Side-chain swaps in a minibinder for a ubiquinone-binding protein

The starting design is a helical minibinder of 91 residues that sits with its first, second and fourth helices against a ubiquinone-binding protein from Alphaproteobacteria. All structures and binding outcomes here are computed predictions, not laboratory measurements.

Target sequence: MPAHKDTQHSPYQVTQLYHMVADVERYPEFLPWCRAARILKRGNDYFDAELVICFKHMCETYASRVHLTPQATPDDSAEIKVELLRGPFKHLNNYWKFTPQKDGGTEIHFEVDFAFKSRILDALIGTLFDRATMKMVNAFSERADVLYGDGAE

Starting design: SKYKVSPMFRDMYKEIKKIPEAKKLVRQDFKAEVRKKLGDKEKMSEEELDAEFEKYFDAVVNEGEVPAEYADQFTPDDSAALFLILFILND

Predicted starting complex, target first:
């Protein structure tokens, strides 16, 4: 079962990172595999989003429910949980946790758990998924620098 | 009879052909699925499985078709796996 976990440190605040990850409509600005994103429905502590993910001209569309748990106090973590509603996977879940650190930065915990209908393909690509996870986490880290870093310098 | 694959599935295979590591993963999956089906009847050698895979792979790339006995292995729901292989390995 390909379940992958990663933990990284960011110099930015929990609220900054949480809002960046929750702002799904802006994913096409910085995720080159993401061609389009739109909000389908908004609830009290969640929203449903549709993403178009492409490799060259080959695209897949999927819909997810994004559950939001904002930081309750400055010492608390914020969380984002994503579950697949419709798409070409057997299941796809991912989880973000942003935990404030004493140095003023944030510990980012990321998990992804997915399954294809072919269990052999699951096993074969699971060992390579760490590279994909790092590529995704790095794309968000670079986005944070663009949004919150000292771009005037 | 034969089963027509979607144009997107065929295009994925054309890209996989360009990436030896990706083709190796697809070959391994194909051979494992064929072994699983034949485990009740008879076994093929590794050379026979490789030859069967090459015929299958070429049929997808060149004709956009698969023999009916393999059609249930490559439904539209499975193309997400091939897409992710390309995404991971064509970087």

Binder helix 4 lies along a largely hydrophobic surface that includes target Trp33, Phe55, Phe114, Phe116 and Leu128. Helix 1 covers target Phe55, Lys56 and Met58, while helix 2 meets a target helix at Ile120 and Leu124. Each variant makes its swaps in the current lead, the best binder design so far.

1. Problem: True or false: asparagine in place of Asp78 costs the binder some predicted binding. Solution: False; it gains, and this variant becomes the current lead. On helix 4, the aspartate only grazes target Ser118, whereas asparagine rests against target Leu121. The backbone of binder Phe87 also gains a hydrogen bond to target Lys135. Removing a charge beside a hydrophobic side chain plausibly helps.

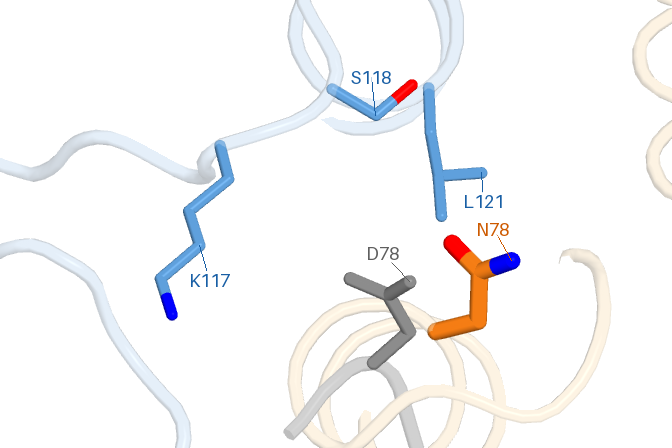
Asparagine in place of Asp78 near target Lys117, Ser118 and Leu121, with the old side chain gray, the new one orange and target residues blue. Dashes in these pictures mark polar contacts in a single prediction; a bond that most other predictions lack is treated as absent in the text.

2. Problem: Where does a variant with aspartate in place of Asn62 and alanine in place of Asn78 land relative to the current lead? Solution: On par in predicted binding, so the lead stays. Position 62, on helix 3, makes no lasting target contact either way. Alanine only brushes target Leu121, while binder Asp29 gains contact with target Leu124. Being uncharged may matter more at position 78 than having an amide.

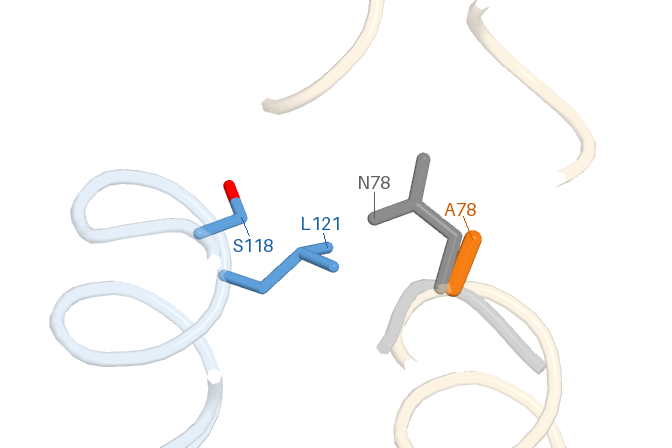
Alanine in place of Asn78, with target Ser118 and Leu121.

3. Problem: Up, down or flat: predicted binding with valine in place of Glu15 and aspartate in place of Glu33? Solution: Down, and neither swap is kept. On helix 1, valine still touches target Phe55 but gives up the packing and salt bridge with target Lys56. On helix 2, the shorter aspartate loses faint contacts with target Ser118 and Ile120. The lost charge pair is the likelier cause, though neither swap is tested alone.

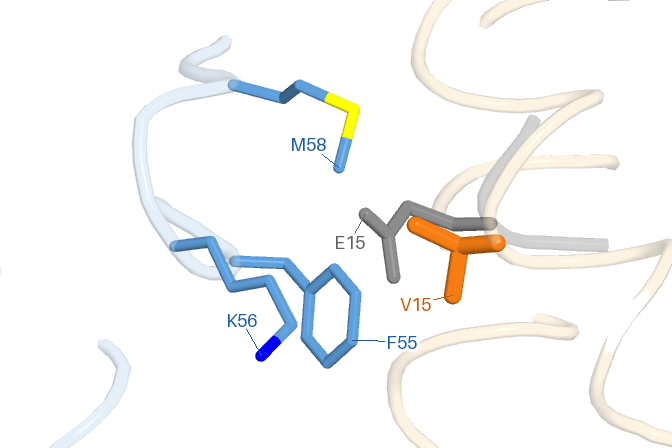
Valine in place of Glu15, with target Phe55, Lys56 and Met58.

4. Problem: Evaluate aspartate in place of Glu21 and leucine in place of Ala81: better binder, worse or equivalent? Solution: A far worse predicted binder, with no reliable placement on the target. In the lead, Glu21 on helix 2 pairs with target Arg131, and Ala81 on helix 4 tucks against target Phe116 and Leu121. Leucine may overfill that space, and aspartate may fall short of the arginine.

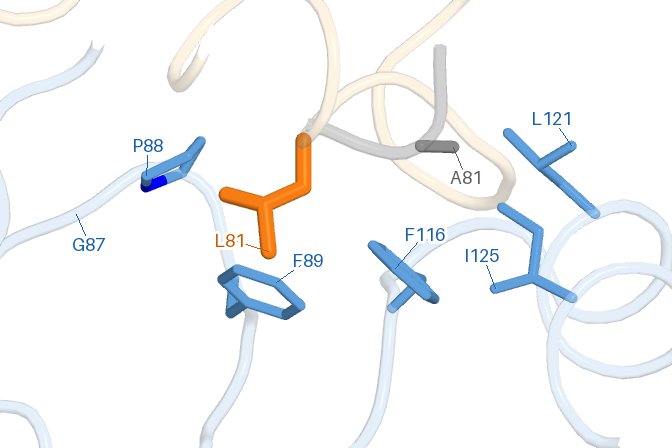
Leucine in place of Ala81, overlaid on the earlier pose near target Phe116, Leu121 and Ile125.

5. Problem: Does binding get worse or better with lysine in place of Ser79 and valine in place of Leu86? Solution: Most likely neither, by prediction, so the lead stands. On helix 4, lysine turns a hydrogen bond with target Glu60 into a salt bridge, and valine maintains contact with target Phe55. Binder Asp77 trades its hydrogen bond to target Lys117 for a salt bridge, and binder Leu84 loses target Ile125. Gains and losses may cancel.

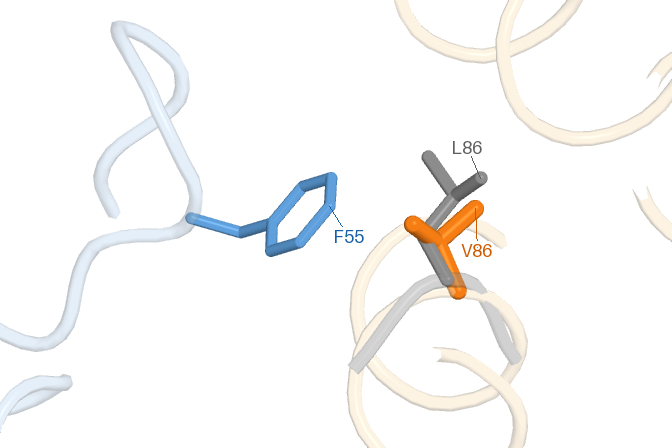
Valine in place of Leu86, with target Phe55.

6. Problem: True or false: aspartate in place of Phe83, tyrosine in place of Ile85 and phenylalanine in place of Ile88 weaken predicted binding. Solution: True, severely; no dependable complex emerges, and the swaps are dropped. In the lead, Phe83 covers target Ile53, Cys54, Phe55 and Glu60, Ile85 meets target Ile125, and Ile88 meets target Leu128, Arg131 and Ala132. Burying an acid near Glu60 is probably costly, but the two bulky rings could also crowd helix 4 away.

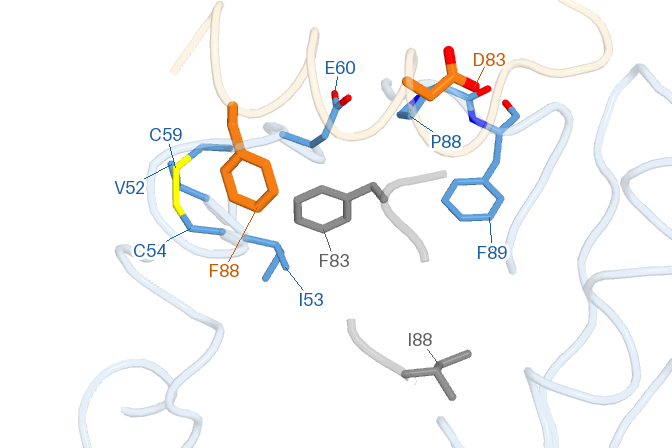
Aspartate in place of Phe83 and phenylalanine in place of Ile88, overlaid on the earlier pose with target Ile53, Cys54 and Glu60.

7. Problem: Where does phenylalanine in place of Leu86 land relative to the current lead? Solution: Far below it in predicted binding, and the variant cannot be placed with confidence. Leucine, which stays, lies against target Phe55, as valine also can. The site therefore seems to accept an aliphatic side chain but lack room for a rigid ring.

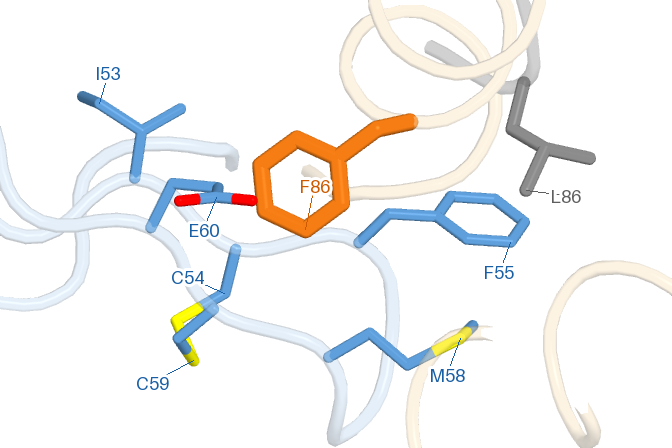
Phenylalanine in place of Leu86, overlaid on the earlier pose near target Phe55 and Met58.

8. Problem: Up, down or flat: predicted binding with arginine in place of Ser79 and leucine in place of Phe83? Solution: Up, and both enter the current lead. Arginine lies along target Glu60 and forms a salt bridge where serine offers a hydrogen bond. Leucine keeps target Phe55 and Glu60, exchanging Ile53 and Cys54 for Met58. The backbone hydrogen bond to target Lys135 moves from binder Phe87 to Asn90. Since lysine also bridges to Glu60 without a net gain, the altered packing may be what counts.

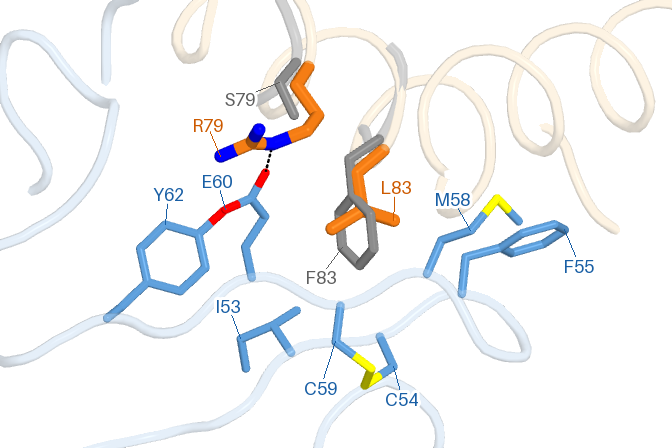
Leucine in place of Phe83 and arginine in place of Ser79, with target Phe55, Met58 and Glu60.

9. Problem: Evaluate glutamate in place of Met12, arginine in place of Lys18 and phenylalanine in place of Leu89: better binder, worse or equivalent? Solution: Far worse by prediction, with no trustworthy bound arrangement, so the lead holds. There, Met12 on helix 1 contacts target Met58, Lys18 sits near the like charge of target Lys56, and Leu89 on helix 4 touches target Leu128 and Arg131. Charging a hydrophobic contact or adding a ring could each do harm, while arginine presumably leaves the repulsion unrelieved.

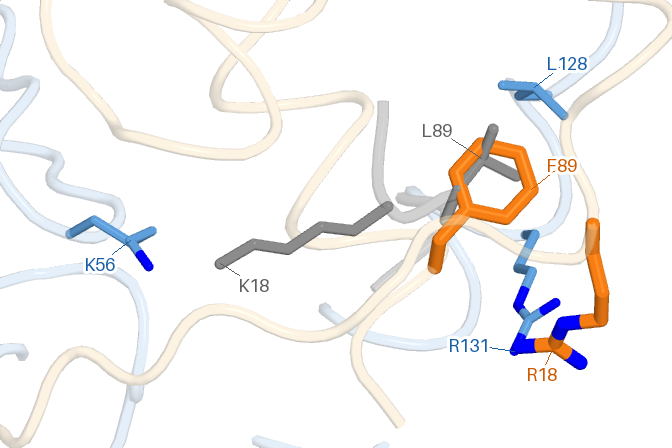
Phenylalanine in place of Leu89 and arginine in place of Lys18, overlaid on the earlier pose with target Lys56, Leu128 and Arg131.

10. Problem: Is binding expected to get worse or better with asparagine in place of Asp11 and valine in place of Ala80? Solution: Most likely neither, and the lead is unchanged. Position 11 on helix 1 skims target Met58 either way. On helix 4, valine reaches beyond target Pro88 to Glu60, Phe89 and Phe116, but binder Asn90 loses its hydrogen bond to target Lys135, perhaps offsetting the extra packing.

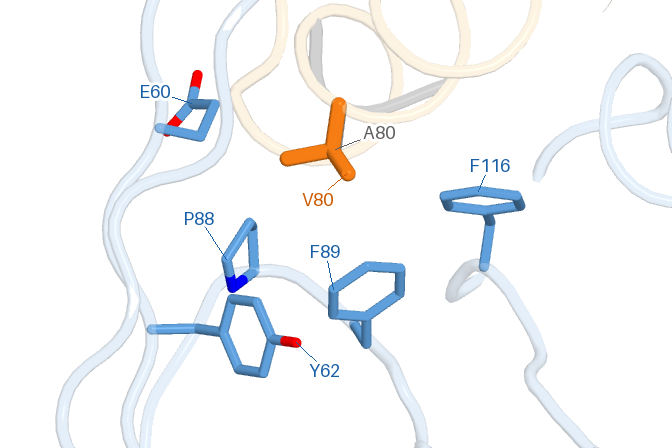
Valine in place of Ala80, with target Glu60, Pro88, Phe89 and Phe116.

11. Problem: True or false: glutamate in place of Pro76 costs some binding. Solution: False; predicted binding is retained, and the lead keeps proline. Both residues, at the start of helix 4, only graze target Pro88, suggesting that this position contributes little.

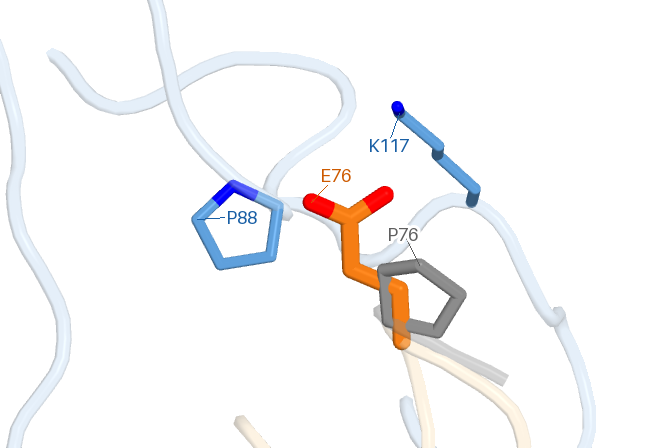
Glutamate in place of Pro76, with target Pro88 and Lys117.

12. Problem: Where does a variant with tyrosine in place of Asp29 and alanine in place of Asn78 land? Solution: Far above the current lead in predicted binding, and it takes over. On helix 2, aspartate contacts target Leu121, whereas tyrosine spreads across Ile120, Leu121 and Leu124. Binder Glu33 gains contact with target Ile120, and binder Asp77 gains target Phe116 and a hydrogen bond to the Ser118 backbone. Alanine makes scant contact and brings no gain in variant 2, so the ring covering this hydrophobic patch is the likelier contributor.

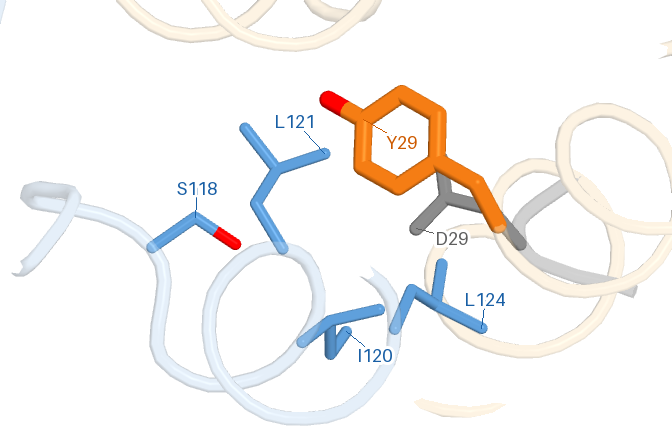
Tyrosine in place of Asp29, with target Ile120, Leu121 and Leu124.

13. Problem: Up, down or flat: predicted binding with glutamate in place of both Met44 and Asp77, and isoleucine in place of Phe87? Solution: Up, and all three carry forward. Loop position 44 has no stable target contact. Glu77, like aspartate, touches target Phe116, Lys117 and Leu121 and hydrogen-bonds to the backbone of Lys117 and Ser118. Farther along helix 4, Ile87 keeps target Trp33 and trades Lys135 for Cys54, while binder Asn90 regains its bond to Lys135. These contacts single out no one swap.

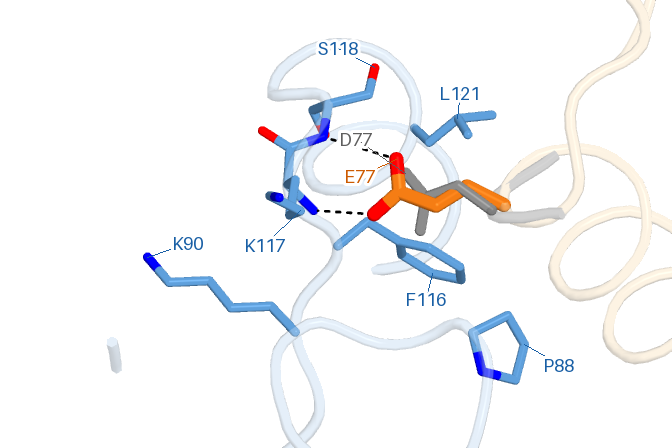
Glutamate in place of Asp77, with target Phe116, Lys117, Ser118 and Leu121.

14. Problem: Evaluate aspartate in place of Glu15, arginine in place of Glu33 and proline in place of Glu77: better binder, worse or equivalent? Solution: A worse predicted binder, so none is kept. Asp15 preserves the salt bridge to target Lys56, and Arg33 still meets target Ile120. Proline loses the hydrogen bonds to the target's backbone and most of the packing there, making it the main suspect.

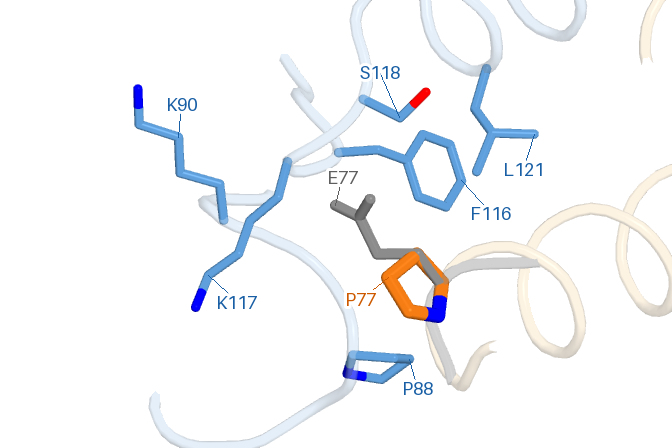
Proline in place of Glu77, with target Pro88, Phe116 and Leu121.

15. Problem: Does modelled binding get worse or better with valine in place of Glu21, arginine in place of Glu77 and tyrosine in place of Ile88? Solution: Worse, most likely, and the lead stays. Valine forfeits the salt bridge to target Arg131. Arginine exchanges glutamate's contacts for a hydrogen bond to the target Phe116 backbone. Tyrosine keeps target Ala132 and bonds through its backbone to Lys135, but leaves Leu128 and Arg131. Any of these losses could matter.

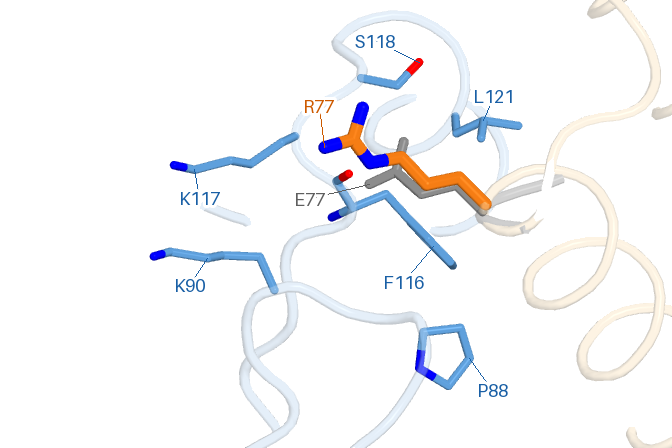
Arginine in place of Glu77, with target Phe116, Lys117 and Ser118.

16. Problem: True or false: tyrosine in place of Glu77 and glutamine in place of both Leu89 and Asn90 reduce binding. Solution: False; predicted binding holds level, and the lead remains. Tyrosine lacks glutamate's hydrogen bonds but lies against target Pro88, Phe89, Phe116 and Lys117, which may compensate. Gln89 keeps target Leu128 and hydrogen-bonds to Arg131, which loses its salt bridge with binder Glu21. Just past helix 4, Gln90 preserves the contacts with target Phe55 and Lys135.

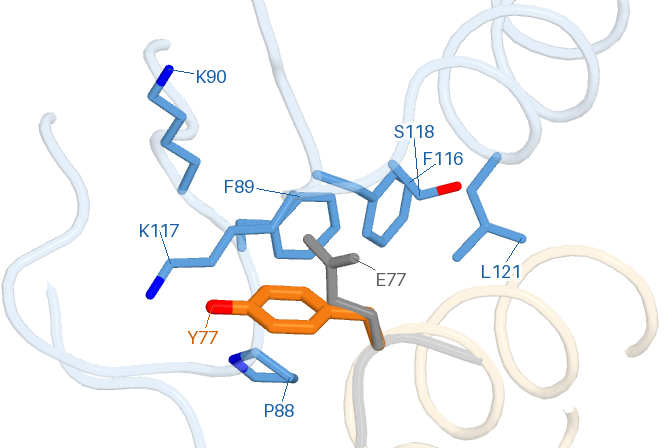
Tyrosine in place of Glu77, with target Pro88, Phe89, Phe116 and Lys117.

The best design overall is variant 13, predicted to bind far better than the start. It carries Tyr29, Glu44, Glu77, Ala78, Arg79, Leu83 and Ile87.

Final design: SKYKVSPMFRDMYKEIKKIPEAKKLVRQYFKAEVRKKLGDKEKESEEELDAEFEKYFDAVVNEGEVPAEYADQFTPEARAALLLILIILND

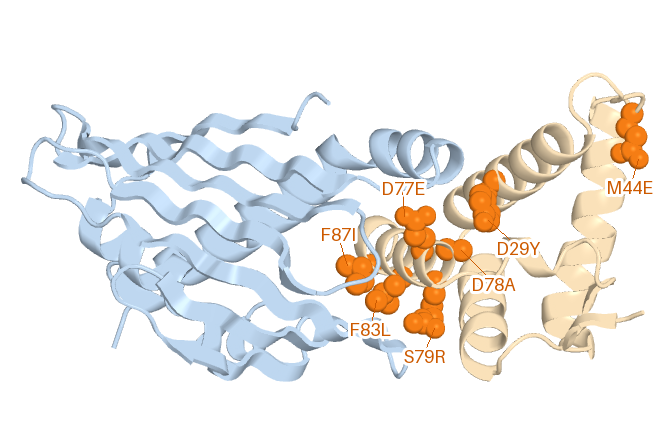
The final complex, with the target pale blue, the binder pale orange and side chains that differ from the start as orange spheres.

What does this target want from a binder? The predictions favor a helix 4 with compact hydrophobic side chains: alanine at 81, alanine or valine at 80, leucine at 83, leucine or valine at 86, and isoleucine at 85, 87 and 88. On helix 2, they favor tyrosine at 29, over target Ile120 and Leu121.

Around this core, they favor acids at binder positions 15 and 21, facing target Lys56 and Arg131, arginine at 79, facing target Glu60, and an uncharged residue at 78. Position 77 does best gripping the target loop around Lys117, through an acid's hydrogen bonds or perhaps tyrosine's packing.

The clearest thing to avoid is phenylalanine at 86. On the less direct evidence of combined swaps, the predictions also disfavor acids at 12 and 83, leucine at 81, rings at 85, 88 and 89, valine at 15 or 21, and proline or arginine at 77.